# Tuning a minibinder against N-(5'-phosphoribosyl)anthranilate isomerase

The target is N-(5'-phosphoribosyl)anthranilate isomerase from Aneurinibacillus.

Target sequence: MKAKLKICGITEEDTLQQMAAERLVPDQIGFVFAPSRRRIEPEQWGALASHIPAGAKAAGVFVNPSLEEIDAVFREQPLAIVQLHGMESAAFCKAVKDKFHCRITKAVGLSMEGKDDIAELAPYSEIIDMLLLDTAIPGQSGGTGRTFDWERIAPYRSWCHEHGVELFVAGGIHAGNAVELLAGHKPDGIDLSSGVETDGRKDLNKIRTLIERMNAYEHRDSL

Starting binder sequence: FSFDVNKLAEELSLEQLAQYHKDKVKEGKMDEEMQMVFKSELRFFFQDEMDKYEEVIRLIKQN

This is the structural model for those sequences.
């Protein structure tokens, strides 16, 4: 099964146009409406939406939104996916799905203490379509100190498999480590933002390199 | 009372950001739920710079 790619935090029409021209088409393109250096307004989303390359699905990223905040985005252009990256309840996720007829990604930040409580996912099991693990980016520690560990993925992957949910992993992923993640831990998809940027802007060369490495990995397996 | 994490995090140092939170709690403007919302939005803002998020959380916890 081919791993999926999400490129998150697109803010410029030119980036989308260049991706389309080079046929660099991820499975999802993320647009951020939450507090972020990459935040866009609903009006900007309206302008960006027409430039999304065919084959990519638009994901809107929110943190603790109201239904009205999401509605303002949908009034400009629909989203295929709503990503809820805050403390949103399963009931709120269901309310969004019912109102907007979209797929739901629920993002979960992994505990810095290394304790994972898979049972807390149970309320989401028949509501969400995707689970996104927001892994911490390791700090500079003099060699070996990671704040958490991709070995923690396995229990979440098992839960997702049992419930027909796709697992995405985000946090610190770039062309240099993406294949290690895919080969070693087998998420259903990966989500990149800063890992394909230069000076805070999307870098087409980095996007191209990432996609080429992912494709080479999939082709080498001769599935 | 409301806050704009995007504006606060862009304009304030980590120390000032933690002090803002502590001041609003002391003033009675942030109940427990608002404190959790503030921290979850800040975590998302610093998702690529988690050392900064952790430092703000550490500073908030200092008496």
């Amino acid at each position: 099964m081919k791993a999926k790619l999400k490129i998150c935090g697109i803010t410029e029409e030119d980036t989308l146009q260049q991706m389309a021209a080079e046929r660099l088409v991820p499975d999802q393109i993320g647009f951020v409406f939450a507090p972020s250096r990459r935040r866009i307004e609903p009006e900007q989303w309206g302008a960006l939406a027409s430039h999304i390359p065919a084959g990519a699905k638009a994901a809107g990223v929110f943190v603790n939104p109201s239904l009205e905040e999401i509605d303002a985005v949908f009034r400009e252009q629909p989203l295929a996916i709503v990503q809820l990256h805050g403390m949103e309840s399963a009931a709120f996720c269901k309310a969004v799905k019912d109102k907007f007829h979209c797929r739901i990604t629920k993002a979960v930040g992994l505990s810095m203490e290394g304790k994972d409580d898979i049972a807390e996912l149970a309320p989401y099991s028949e509501i969400i379509d995707m689970l996104l693990l927001d892994t911490a980016i390791p700090g500079q520690s003099g060699g070996t100190g990671r704040t958490f560990d991709w070995e923690r993925i396995a229990p979440y992957r098992s839960w997702c498999h049992e419930h027909g949910v796709e697992l995405f992993v985000a946090g610190g992923i770039h062309a240099g480590n993406a294949v290690e993640l895919l080969a070693g831990h087998k998420p259903d998809g990966i989500d990149l933002s800063s890992g394909v940027e230069t000076d805070g802007r999307k870098d087409l060369n980095k996007i191209r390199t990432l996609i080429e490495r992912m494709n080479a990995y999939e082709h080498r397996d001769s599935l | 009372f409301s806050f704009d994490v995007n504006k606060l995090a862009e304009e304030l140092s980590l120390e000032q950001l933690a002090q803002y939170h502590k001041d609003k709690v002391k003033e009675g403007k942030m109940d427990e739920e608002m404190q959790m919302v503030f921290k979850s939005e800040l975590r998302f803002f610093f998702q690529d710079e988690m050392d900064k998020y952790e430092e703000v959380i550490r500073l908030i916890k200092q008496n």

All structures and binding outcomes here are computed predictions, not measurements.

## 1. F45→V

The binder's F45, in helix 3, rests against the target's loop residues P35, S36 and R37. With F45→V, the predicted association with the target deteriorates sharply.

The variant cannot be placed reliably on the target. Valine is shorter than phenylalanine and less suited to a helix, so it probably cannot cover the loop as the ring does. The starting design remains the running best.

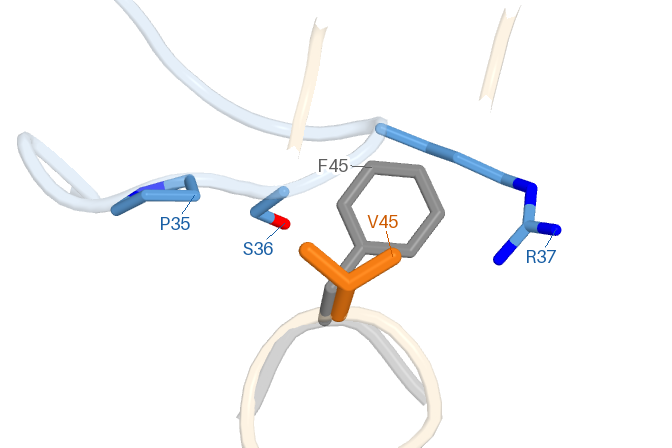
F45→V laid onto the earlier design's pose, with the old side chain in gray, the new one in orange and target residues P35, S36 and R37 in blue. These views use one predicted model apiece and draw its polar contacts as dashes; the text counts only contacts that most of the models share.

## 2. E41→H

Also in helix 3, the binder's E41 touches the target's P35 and V63. Relative to the running best, E41→H is predicted to benefit binding.

Histidine keeps both contacts and adds a hydrogen bond to the V63 backbone. Elsewhere, binder F44 gains contact with target S36, while binder S40 leaves target M87 and binder D48 loses its hydrogen bond to target S194. A mostly neutral ring that can donate a hydrogen bond may suit this nonpolar patch better than a carboxylate. The change is carried forward.

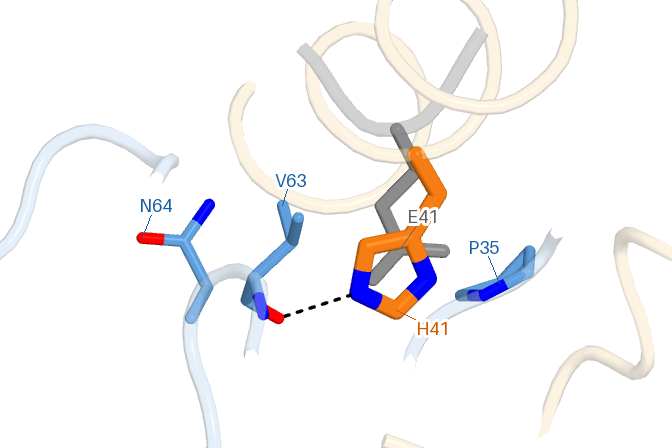
E41→H beside target residues P35, V63 and N64.

## 3. N6→M

In helix 1, the binder's N6 lies against target P35 and hydrogen-bonds to the backbone of target S36. Carrying N6→M, the modelled complex appears about as stable as the running best.

Methionine gives up the hydrogen bond but touches the target's P35, S36 and R39, and binder D4 forms a salt bridge with R39. These gains may roughly offset the loss. The running best keeps N6.

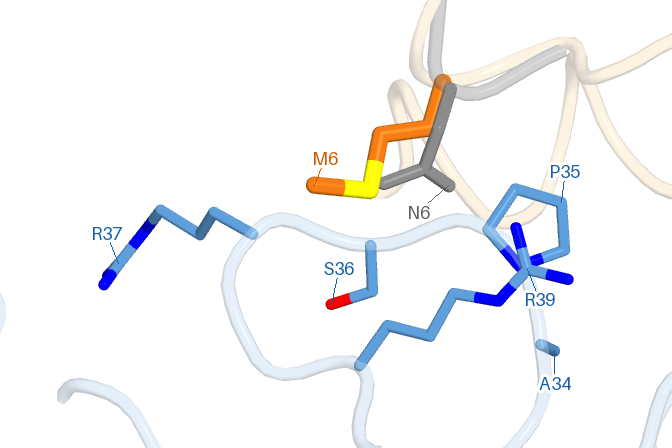
N6→M with target residues A34, P35, S36, R37 and R39.

## 4. R43→L

The binder's R43, in helix 3, only grazes target G109 in the running best. The change is R43→L, and the predicted outcome for binding is a steep decline.

Leucine settles against target I137 and the binder shifts, with its D48 gaining a salt bridge to target R37. Since arginine has little contact to lose, the likelier problem is that a greasy side chain here draws the binder into a poorer position. The change is dropped.

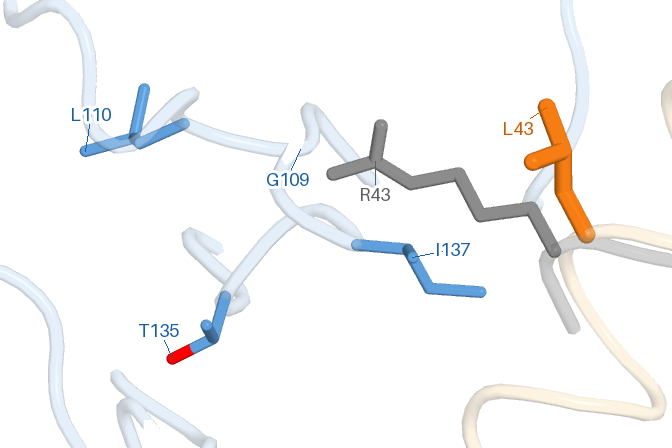
R43→L among target residues G109, L110, T135 and I137.

## 5. E49→H

The binder's E49 sits in the loop between helices 3 and 4. It forms a salt bridge with target R37 in the starting design, though it only brushes that residue in the running best. With E49→H, predicted binding worsens greatly.

No dependable bound arrangement emerges. Charges attract even without close contact, so the glutamate may help by keeping negative charge near the target's arginine-rich loop. E49 stays.

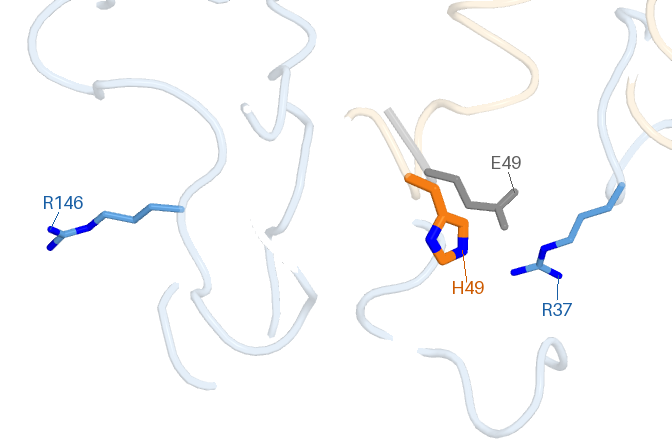
E49→H near target residues R37 and R146.

## 6. E49→R

E49→R gives the same binder loop position, at the edge of target R37, a long, positively charged side chain. For binding to the target, the change is predicted to be very harmful.

Again the binder finds no convincing placement. Arginine could repel R37, but the mostly neutral histidine also fares badly, so the shared cause is plausibly the missing negative charge. The running best is unchanged.

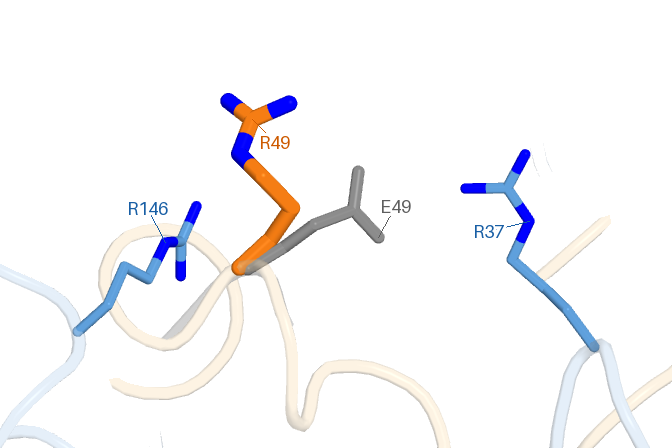
E49→R laid onto the earlier design's pose, with target residues R37 and R146.

## 7. N6→Q

Back in helix 1, the binder's N6 touches target P35 and hydrogen-bonds to the backbone of target S36. With N6→Q, the modelled association seems to improve.

Glutamine preserves both interactions, and binder D48 gains a salt bridge with target R37. The extra methylene may let the amide hold its hydrogen bond while the rest of the binder settles more comfortably. Q6 joins H41 in the running best.

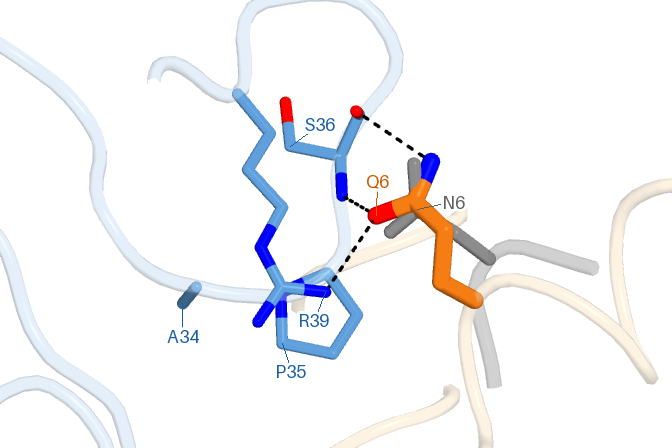
N6→Q alongside target residues A34, P35, S36 and R39.

## 8. R43→H

In the running best, the binder's R43 now leans on target G109 and hydrogen-bonds to the backbone of target L110. R43→H is predicted to be roughly neutral for binding.

Histidine makes no lasting contact with the target, although binder H41 picks up contact with target N64. Arginine's interactions therefore look dispensable, which supports the idea that leucine's cost comes from what it adds. R43 is retained.

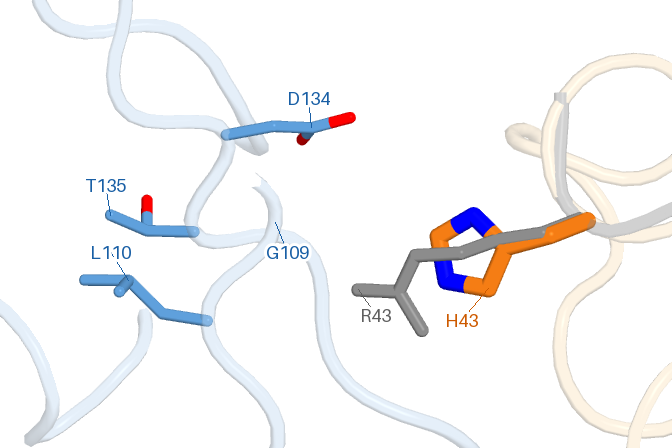
R43→H with target residues G109, L110, D134 and T135.

## 9. Q6→W

The binder's Q6 meets the target at P35 and through a hydrogen bond to the S36 backbone. Carrying Q6→W, the computed complex appears far less stable than the running best.

The variant has no well-defined position on the target. Losing the hydrogen bond is unlikely to be the whole story, because methionine loses it at no clear cost. More probably, the broad, rigid indole does not fit beside this loop. Q6 stays.

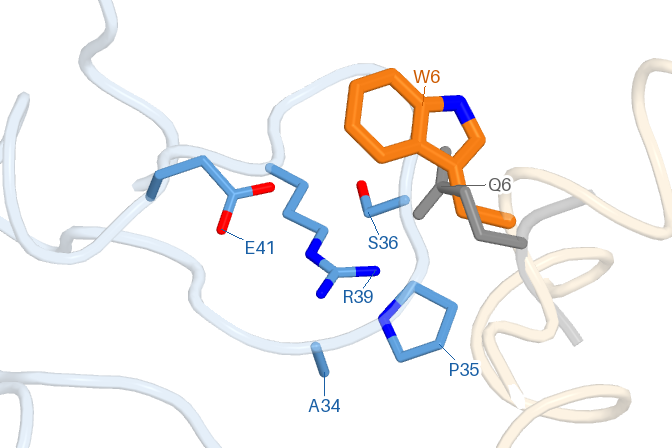
Q6→W near the target's A34, P35, S36, R39 and E41.

## 10. F44→T

From helix 3, the binder's F44 nestles among the target's V32, A34, S36, V61, V63 and H85. The change is F44→T, and the expected outcome for binding is a large decline.

The prediction no longer settles on a bound structure. These strand and loop residues form a largely hydrophobic pocket, which a small, polar threonine would probably leave mostly empty. The variant is set aside.

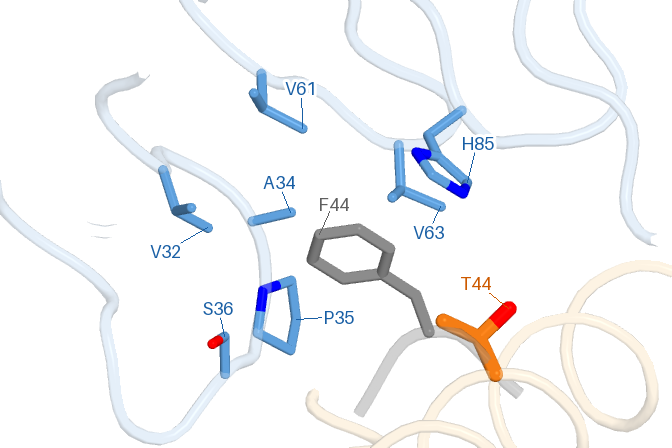
F44→T laid onto the earlier design's pose, with target residues including V32, A34, V61, V63 and H85.

## 11. M36→Q

The binder's M36, in helix 3, lies against M87 in a target loop. With M36→Q, predicted binding improves.

Glutamine touches the same residue and nothing else is gained or lost, so the contacts do not explain the result. A polar side chain may simply suit a partly exposed position. Q36 is carried forward.

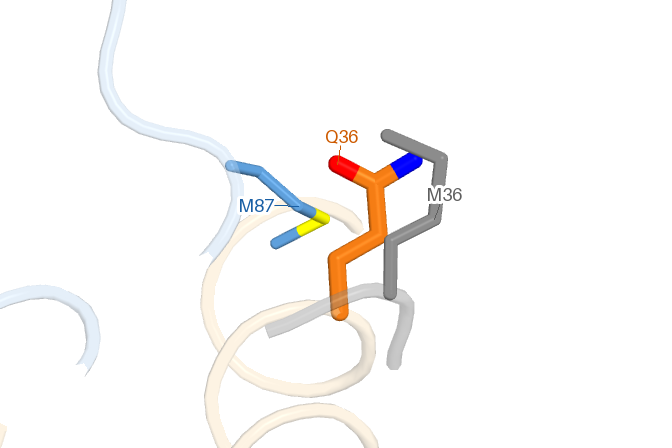
M36→Q next to target residue M87.

## 12. D48→Q

In the loop after helix 3, the binder's D48 forms salt bridges with the target's R37 and R38. For binding to the target, D48→Q is predicted to do serious harm.

Glutamine loses these bridges and only skims the target's I137 and G139. Other contacts rearrange: binder F44 leaves target S36, binder F45 loses a backbone hydrogen bond with target P35, and binder M50 trades contact with target P138 for a backbone hydrogen bond with target I137. Binder D4 gains a salt bridge with target R39, evidently too little to compensate. The aspartate's charge probably holds this part of the binder in register, and D48 is kept.

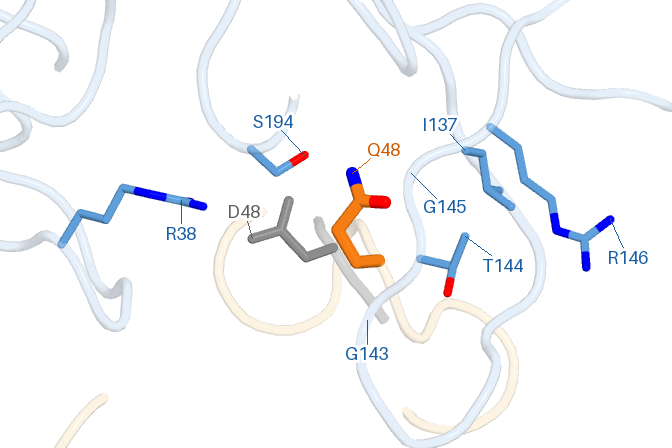
D48→Q with target residues including R38, I137, R146 and S194.

## 13. E54→Q

The binder's E54, in helix 4, rests on target P138. With E54→Q, the modelled association seems to deteriorate.

Glutamine makes only glancing contact with the target's M112 and P138, and the backbone hydrogen bond between binder F45 and target P35 disappears. The two side chains are similar in size, which suggests that charge matters, though E54 has no salt bridge with the target to confirm this. The change is dropped.

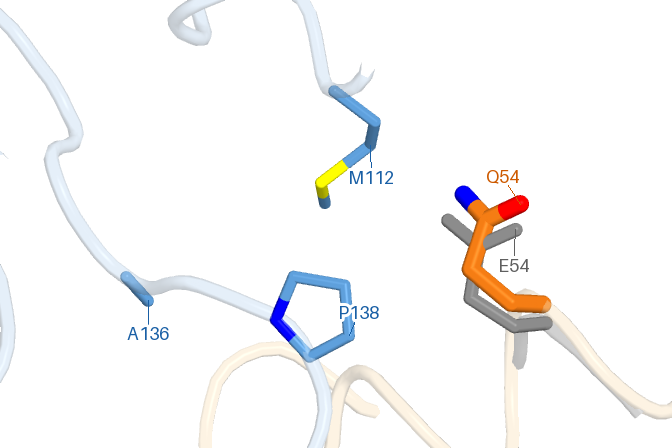
E54→Q beside target residues M112, A136 and P138.

## 14. V37→K

In helix 3, the binder's V37 touches target N64. Relative to the running best, V37→K is expected to benefit binding.

Lysine reaches both N64 and M87 on the target. Binder S40 regains contact with M87, and binder H41 now touches and hydrogen-bonds to N64, giving up target P35 and its bond to the V63 backbone. Binder Q6 also loses a contact with target R39. The long lysine chain may span N64 and M87 and help helix 3 settle against them. This variant becomes the running best.

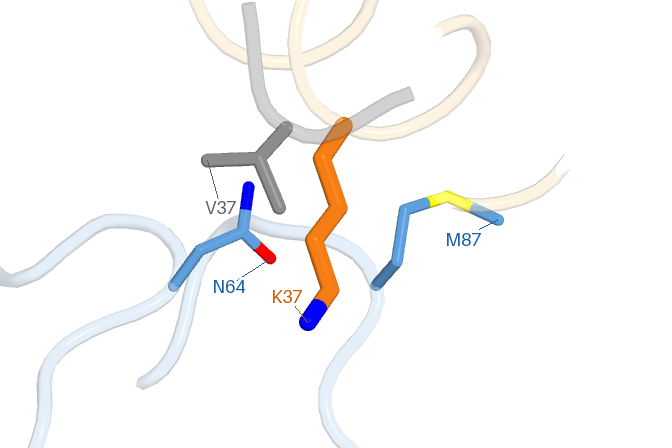
V37→K with target residues N64 and M87.

## 15. S40→Y

The binder's S40, in helix 3, hydrogen-bonds to target N64 and touches target M87. Carrying S40→Y, the predicted complex appears less stable than the running best.

Tyrosine lies against the target's G86 and M87, but neither it nor binder H41 hydrogen-bonds to N64. H41 returns to the backbone of target V63, and binder R43 lets go of target G109 and L110. The bulky ring probably disturbs a polar network that serine fits neatly. S40 stays.

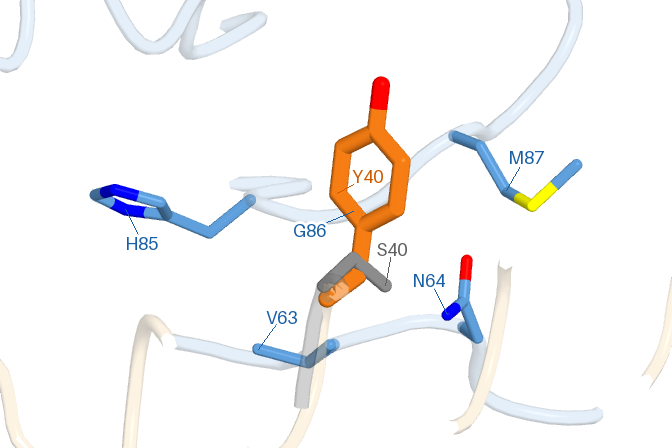
S40→Y among target residues V63, N64, H85, G86 and M87.

## 16. K37→Q

The binder's K37 stretches across the target's N64 and M87. The change is K37→Q, and the computed outcome for binding is a sharp decline.

Glutamine touches the same residues, so the contacts leave the drop unexplained. Lysine's longer hydrocarbon stem or its charge may matter, and a polar amide may be a poor substitute for the nonpolar surface that both lysine and valine offer. K37 is retained.

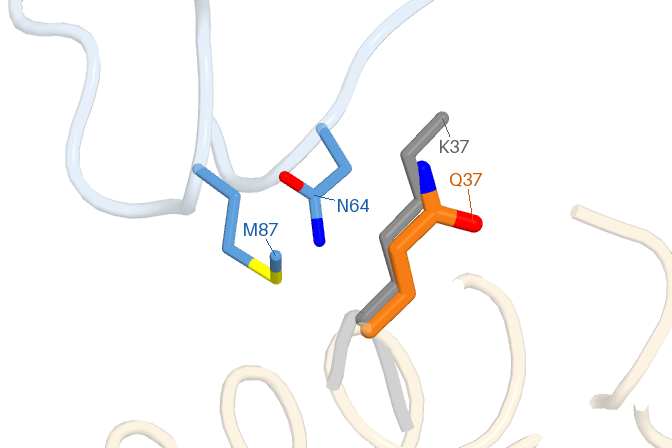
K37→Q beside target residues N64 and M87.

## 17. F44→Q

The binder's F44 still occupies the pocket lined by the target's V32, A34, S36, V61, V63 and H85. With F44→Q, predicted binding worsens severely.

As with threonine, no trustworthy complex emerges. Glutamine reaches farther but is polar and flexible, so the pocket seems to need the hydrophobic bulk that phenylalanine supplies. F44 remains.

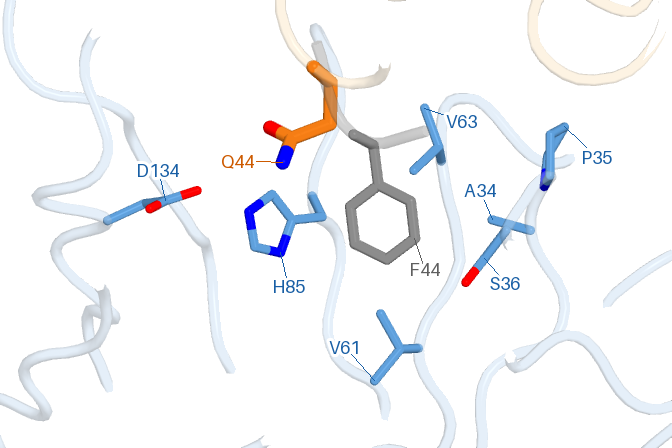
F44→Q laid onto the earlier design's pose, with target residues including A34, V61, V63, H85 and D134.

## 18. S40→H

S40→H replaces the binder serine that hydrogen-bonds to target N64 and touches target M87. For binding to the target, the change is predicted to be harmful.

Like tyrosine, histidine meets the target's G86 and M87 and forfeits the hydrogen bond. Binder H41 also loses its close packing against N64. Both rings carry polar groups, so the difficulty is probably size and geometry. The running best keeps S40.

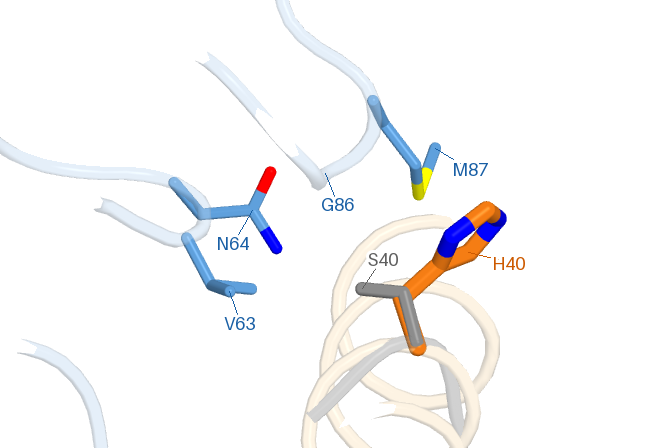
S40→H with target residues V63, N64, G86 and M87.

## The best design

The best design overall is variant 14, which carries N6→Q, M36→Q, V37→K and E41→H. It is predicted to bind far better than the starting design, and its interface is modelled with confidence.

Final binder sequence: FSFDVQKLAEELSLEQLAQYHKDKVKEGKMDEEMQQKFKSHLRFFFQDEMDKYEEVIRLIKQN

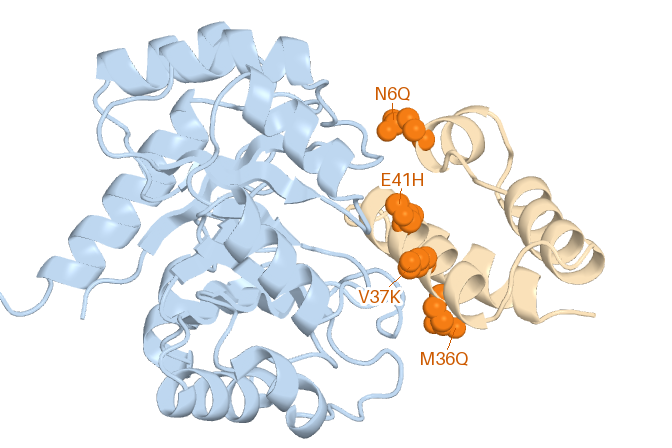
The whole final complex, with the target in pale blue, the binder in pale orange and the side chains that differ from the start as orange spheres.

## What this target wants from a binder

The predictions favor an aromatic core on the binder's helix 3: F44 in the pocket around the target's V32, V61, V63 and H85, and F45 against the target's P35 and S36. Next to it they favor acidic residues, with binder D48 pairing with target R37 and R38, and binder E49 nearby. In helix 4, M50 covers the target's A136 to P138, and glutamate is preferred to glutamine at binder position 54.

Around the target's N64 and M87, the favored binder residues are a long lysine at 37, a small hydrogen-bonding serine at 40 and a histidine at 41. Glutamine is preferred to methionine at 36, for reasons the contacts do not reveal. In helix 1, glutamine does best of the residues tried at position 6, reaching the backbone of target S36.

The predictions argue against smaller or polar replacements for the core phenylalanines and against removing the negative charge at binder positions 48, 49 or 54. They also disfavor rings at 40, tryptophan at 6, glutamine at 37 and leucine at 43, although that last position tolerates histidine. Contacts alone are an imperfect guide: R43 can give up its interactions at no clear predicted cost, while E49 hardly meets the target yet tolerates neither replacement tried.